Side chains at the interface of a minibinder for a filamentous hemagglutinin domain protein

The target was a filamentous hemagglutinin N-terminal domain-containing protein from Pseudomonadota, and the sequence used here may represent just one domain of it.

Target sequence: INQHTDKLITNWQDFSVAGGERVSFKQPDVKSVALNRVIGTNGSQIHGQIDANGKVFVVNPNGVVFGAGAQVNVGGLVASTKDISDKDFLAGTYRFSGTSGHSVENAGTITAAEGGSVALLG

The site consisted of several strands and their connecting loops. One target strand, V118 to G122, offered backbone hydrogen bonds and greasy side chains, and another stretch ran from S103 to A107. Around them lay V78, K82, the Y94 to F96 loop, and a turn containing G115 and G116. The binder was a 69-residue miniprotein.

Starting binder: MTLLIKAASADDGIAMLRMMVPSLPPDSDVLVVIPESKRADFRRRAEAILREAGGDYRLRFVPDSYNRV

In the starting model, the binder's first strand paired with the target through T2, L4 and K6, and its fourth strand did so through N67 and V69. Its first helix laid D12, M16, M19, M20 and S23 against the target surface. Every structure here was a computer model, and every effect on binding was predicted from such models rather than measured. Each mutant was built on the running best and compared with it.

Let's begin in the binder's helix, with M19Q, which was predicted to be neutral. The methionine had rested against the target's Y94, and the glutamine did the same. Both are unbranched near the backbone, flexible and of similar length, so this contact apparently tolerated a polar tip. The starting design remained the running best.

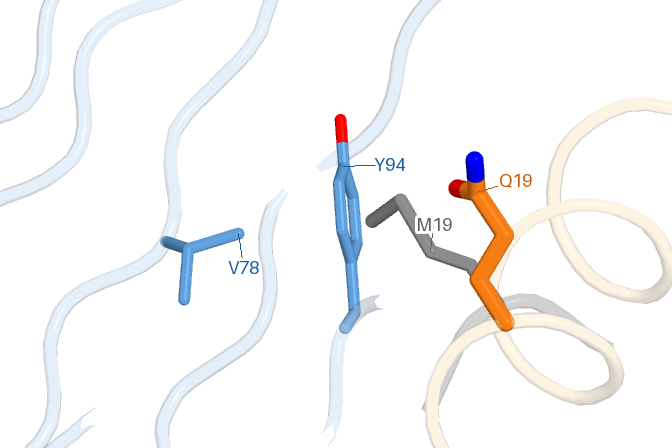
M19Q near target residues V78 and Y94, with the old side chain in gray, the new one in orange and the target's residues in blue. Each close-up shows one of several predicted models, with close polar atoms joined by dashes; the discussion ignores those that don't recur across predictions.

With K6I, in the binder's first strand, predicted affinity fell. The backbone hydrogen bond to the target's V118 survived, and the isoleucine added side-chain packing against that valine. Elsewhere, the binder's M20 gained contact with the target's V78, while its N67 stopped packing against the target's N106. Extra hydrophobic contact was therefore no guarantee of improvement. The position may have suited a long side chain with a charged end, and the lysine stayed.

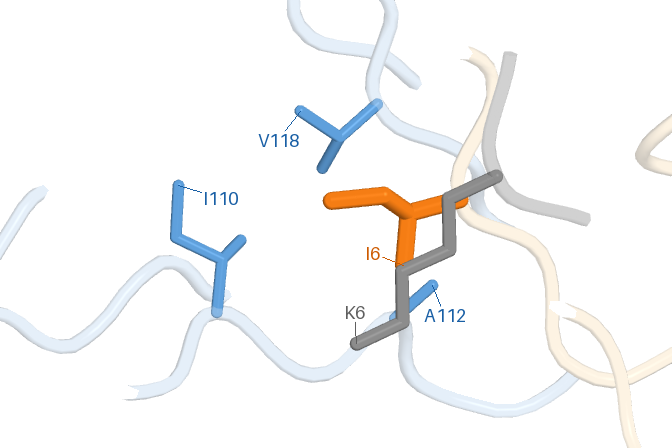
K6I with target residues I110, A112 and V118.

At the binder's N-terminus, M1S was predicted to be beneficial. Methionine had leaned on the target's K82 and L121. Serine gave up that packing and formed a hydrogen bond with K82 instead. A small polar residue plausibly made a better neighbor for a lysine, especially at a chain end, where a long greasy side chain is hard to bury. M1S became the running best and was carried forward.

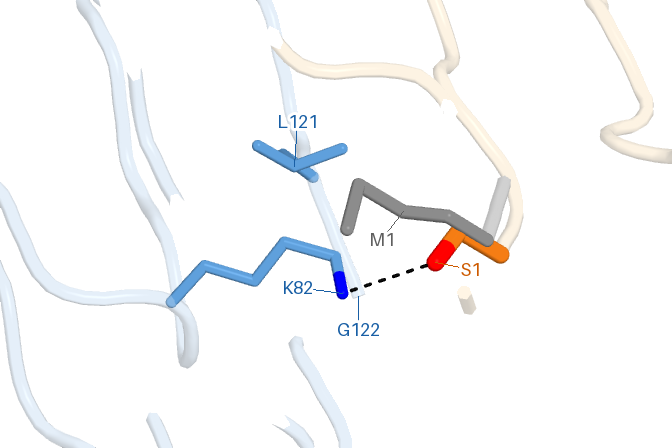
M1S with target residues K82, L121 and G122.

Back in the helix, M16W lowered predicted affinity. Methionine had fitted against the target's V78, S117, V118 and A119. Tryptophan spread farther, reaching K55, G76, L77 and G116, but lost V118. The binder's D12 picked up a hydrogen bond to the target's S117, while N67 lost one to the backbone of the target's N106, and R68 came away from the target's E105. I would infer that the rigid ring shifted the fit of the binder, at a cost the wider footprint could not repay. The mutation was dropped.

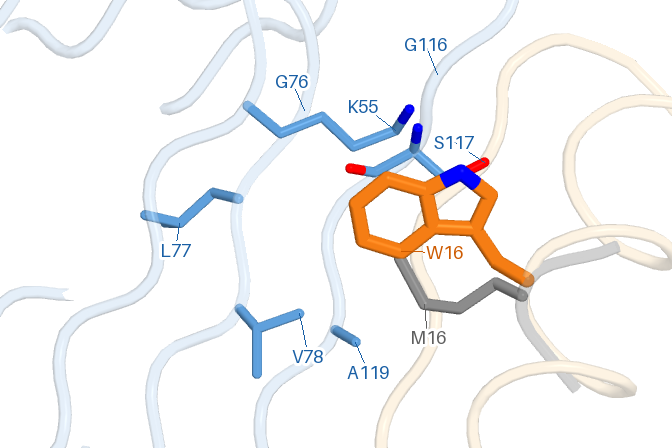
M16W with target residues K55, G76, L77, V78, G116, S117 and A119.

P22R, farther along the helix, was predicted to be harmless. Proline had only grazed the target's R95, whereas arginine lay against T93, Y94 and R95. That also put two positive charges close together. Hydrogen bonds from the binder's K6 to the backbone of the target's I110, and from R68 to the target's S103, disappeared. Gains and penalties may simply have cancelled, and the running best kept its proline.

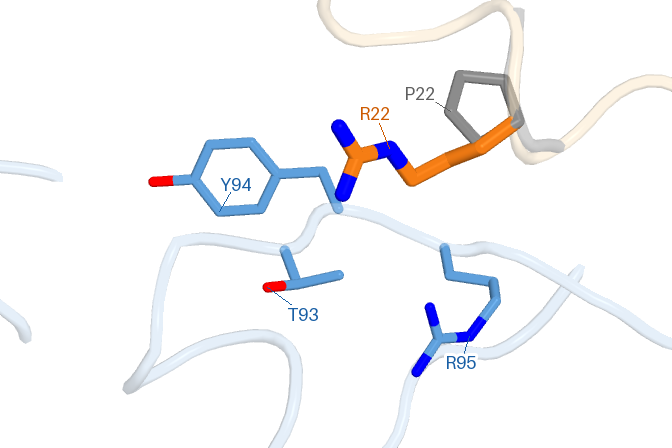
P22R with target residues T93, Y94 and R95.

Predicted affinity was essentially unchanged by D12E. The binder's aspartate had hydrogen-bonded to the backbone of the target's G115 and sat against both G115 and G116. Glutamate retained the bond and the G115 contact, though it no longer packed on G116. Glycines leave their backbone accessible, and an acid of either length seemed able to reach it. The mutation was not adopted.

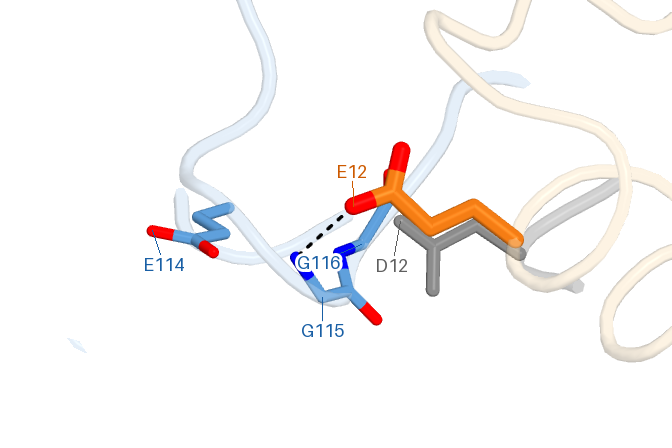
D12E with target residues E114, G115 and G116.

At the binder's C-terminus, V69R was predicted to be deleterious. Valine had made a backbone hydrogen bond with the target's V104 and nestled among V104, L120 and L121. Arginine held none of this and merely brushed S103, V104 and E105. Its neighbor R68 also lost its hydrogen bond to S103 and its packing on E105. A charged group is costly to bury among hydrophobic side chains, so the end of the strand probably peeled away. Valine was retained.

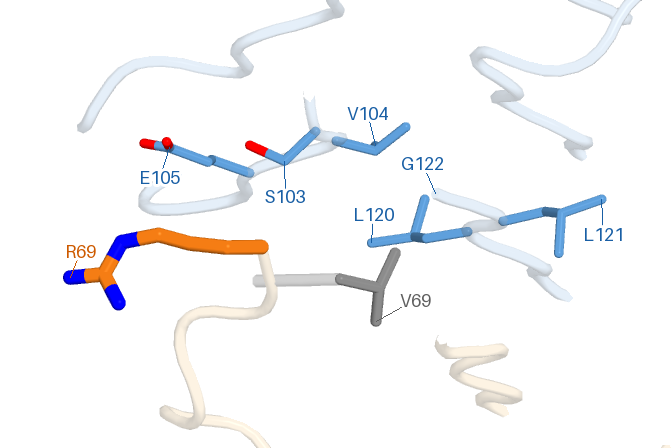
V69R with target residues S103, V104, E105, L120, L121 and G122.

For M16F, predicted affinity was much lower. Phenylalanine kept the methionine's contacts with the target's V78, S117 and A119 but lost V118, and the binder's D12 again gained a hydrogen bond to S117. Both aromatic replacements thus gave up the same contact, suggesting that this spot needed a chain able to bend to the surface. Size alone was no explanation, since the smaller ring fared worse, and the contacts did not reveal why. M16 stayed in place.

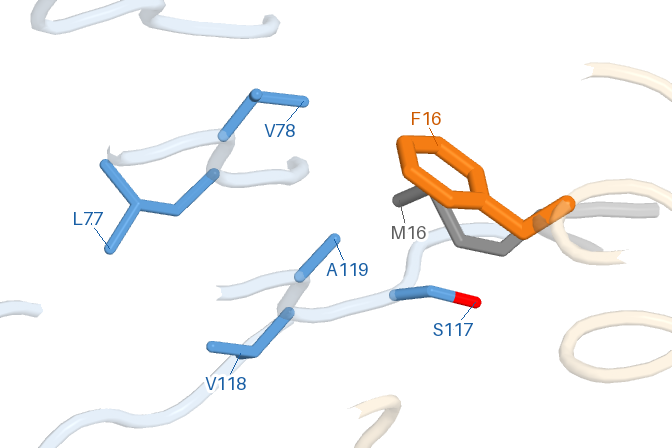
M16F with target residues L77, V78, S117, V118 and A119.

The mutation S23N was predicted to be harmful. The binder's serine had tucked against the target's F96 and hydrogen-bonded to the backbone of Y94 and F96. Asparagine traded all of that for a hydrogen bond and packing with R95, and the link from the binder's K6 to the target's I110 was lost as well. The longer amide probably could not sit where the short hydroxyl had met the loop's backbone. The running best was unchanged.

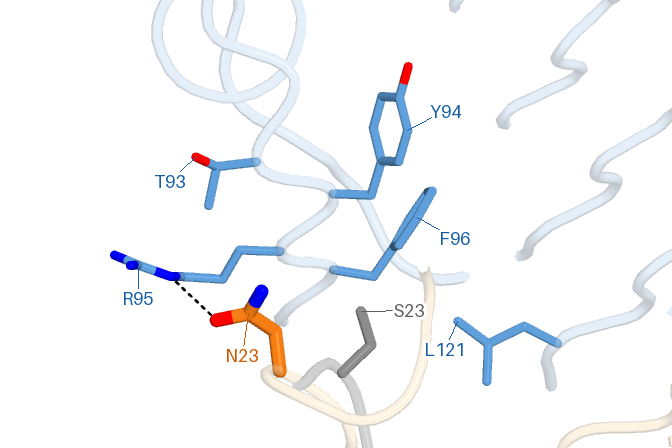
S23N with target residues T93, Y94, R95, F96 and L121.

Predicted affinity fell sharply with I5D, in the binder's first strand. Isoleucine had hardly touched the target's V118, and aspartate made only glancing contact with S117 and V118. The binder's L3 lost its packing on the target's L121, but that seems little to account for so large a drop. Isoleucine favors strands and often supports a hydrophobic core, whereas aspartate does neither well. The damage may therefore have been to the binder's own structure, along a strand that paired with the target. This mutant was set aside.

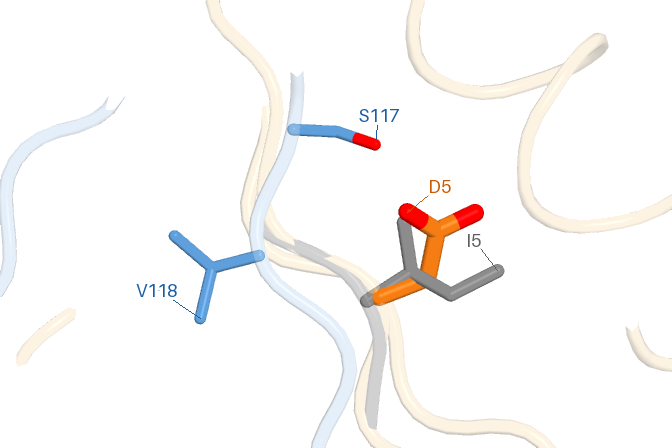
I5D with target residues S117 and V118.

In the fourth strand, R68M was predicted to be neutral. Methionine lay against the target's S103 and E105 as arginine had, without the hydrogen bond to S103. The binder's N67 also lost a hydrogen bond to the backbone of the target's N106. Despite the nearby glutamate, the positive charge appeared dispensable, and a long side chain lying across the surface may have been enough. With nothing gained, arginine remained.

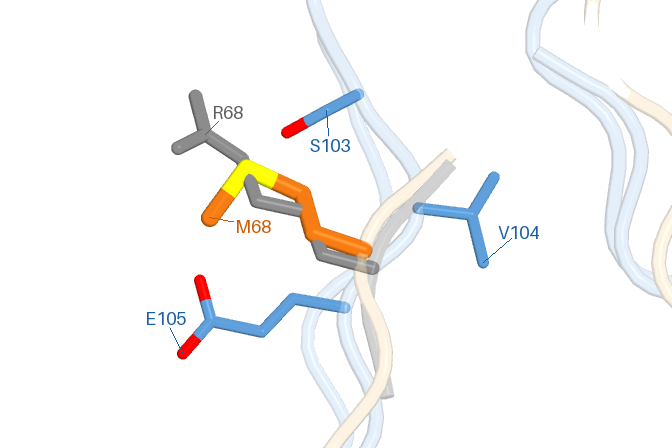
R68M with target residues S103, V104 and E105.

S23G gave a lower predicted affinity. Without a side chain, the binder lost its hydrogen bonds to the backbone of the target's Y94 and F96 and only skimmed R95 and F96. The bond from K6 to the target's I110 went too. Glycine can also loosen a helix, but the simplest reading of this mutant and S23N together was that serine supplied a hydroxyl at just the distance the loop required. Serine was kept.

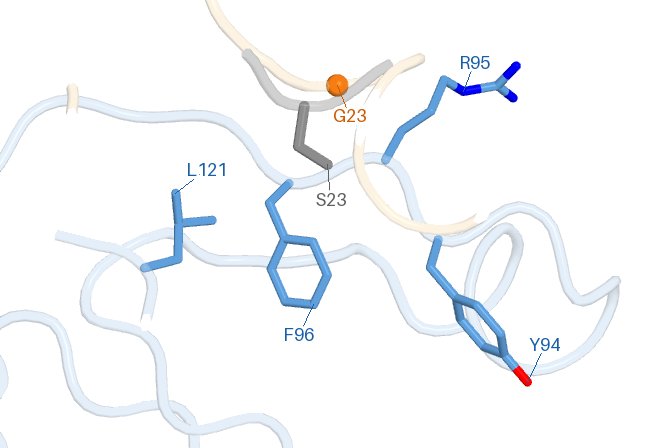
S23G with target residues Y94, R95, F96 and L121.

V69F left predicted affinity about where it was. Phenylalanine preserved the backbone hydrogen bond with the target's V104 and, although it no longer packed on that residue, covered L120, L121 and G122. Elsewhere, the binder's Y66 gained a hydrogen bond and packing with the target's E105, and K6 settled against V118, while N67 lost a hydrogen bond and packing with N106. Set beside V69R, this suggested that hydrophobic character mattered more here than exact size. The running best kept its valine.

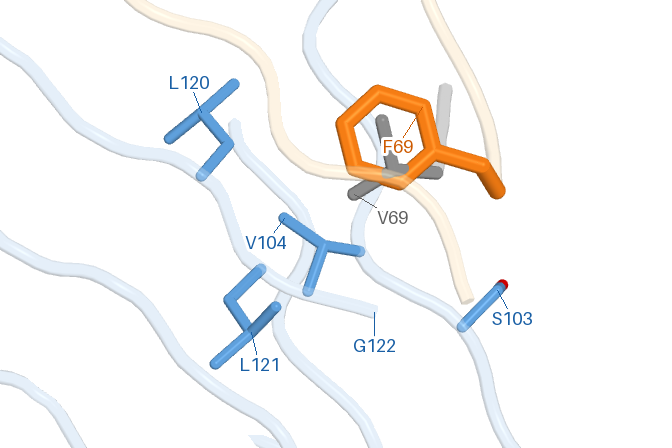
V69F with target residues S103, V104, L120, L121 and G122.

In the loop following the helix, L24H was predicted to be deleterious. Neither leucine nor histidine made more than slight contact with the target's L121. The telling change was next door, where the binder's S23 lost its hydrogen bonds to the backbone of Y94 and F96 and moved against R95. K6 again lost its bond to I110. Leucine may have helped hold the end of the helix in position, so that replacing it disturbed the serine indirectly. The mutation was not carried forward.

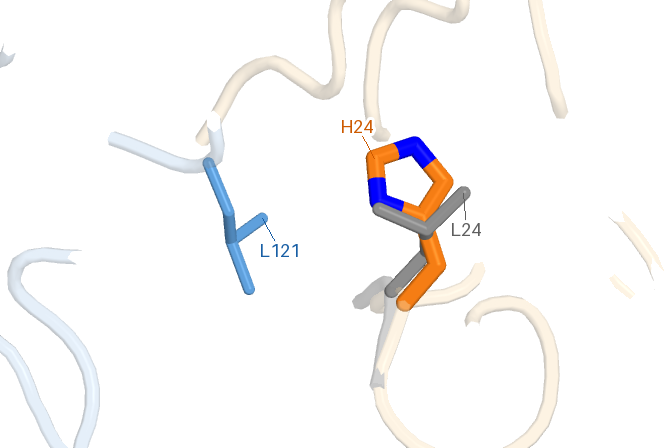
L24H with target residue L121.

With Y66H, in the loop before the fourth strand, predicted affinity rose. The binder's tyrosine had made no consistent contact with the target. Histidine formed a hydrogen bond with the target's E105 and packed against E105 and A107. The neighboring N67 gave up packing and a hydrogen bond with the target's N106, though their backbone pairing persisted. A compact ring that can donate a hydrogen bond was a plausible match for an exposed glutamate. Y66H joined M1S in the new running best.

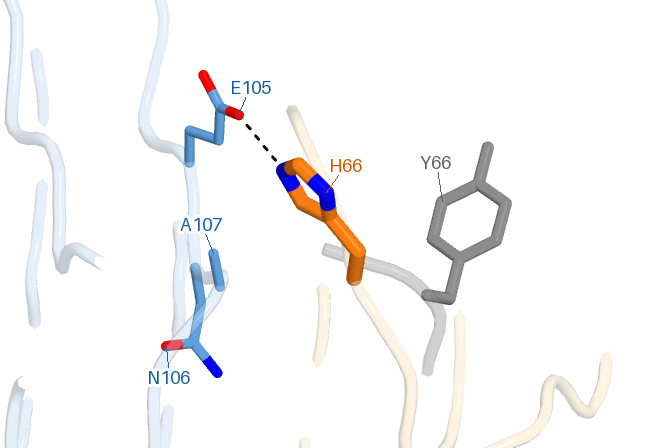
Y66H, with the old binder laid onto the new pose, beside target residues E105, N106 and A107.

M19F, made on that background, was predicted to be harmful. Phenylalanine lay against the target's Y94 just as methionine had, while the binder's D12 lost contact with the target's G116. Pairing aromatic rings can be favorable, but a stiff ring may have nudged the helix where flexible methionine and glutamine could adapt. The contacts gave only weak support for that idea. Methionine was retained.

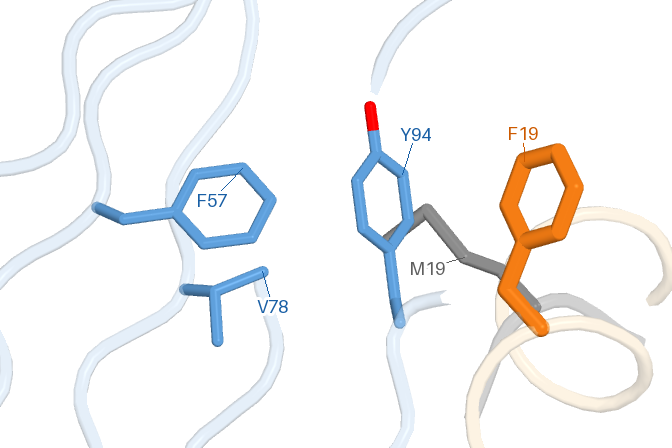
M19F with target residues F57, V78 and Y94.

The best design overall was M1S/Y66H. Its predicted affinity was much higher than that of the starting binder, and its interface was modelled with confidence.

Final binder: STLLIKAASADDGIAMLRMMVPSLPPDSDVLVVIPESKRADFRRRAEAILREAGGDYRLRFVPDSHNRV

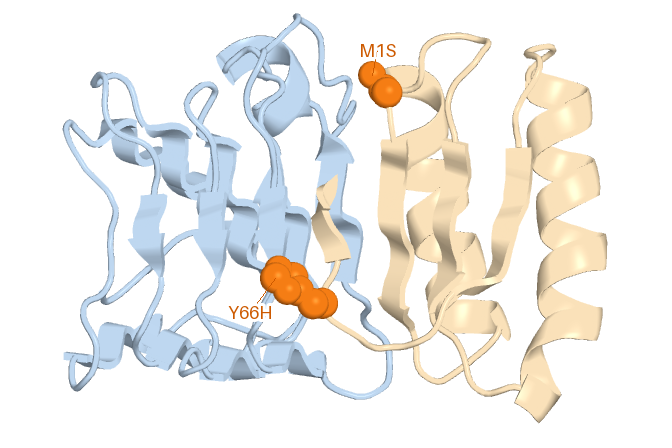
The whole final complex, with the target in pale blue, the binder in pale orange and the side chains that differ from the start as orange spheres.

So what did this target want? The predictions favored backbone pairing by binder positions 2, 4 and 6 with the target's V118 to G122 strand, and by 67 and 69 with N106 and V104. They favored flexible methionine at 16 against V78 and S117 to A119, serine at 23 against the Y94 to F96 backbone, and a hydrophobic residue at 69 against L120 and L121. The binder's L3, L4 and M20 added hydrophobic packing, though they were never varied. The gains came from polar residues at the edges, serine at 1 for the target's K82 and histidine at 66 for E105.

There was some latitude at binder positions 12, 22 and 68, and for glutamine at 19. The predictions argued against aromatic rings at 16 or 19, arginine at 69, isoleucine in place of K6, and asparagine or glycine at 23. They also favored leaving I5 and L24 hydrophobic, even though those binder residues scarcely met the target.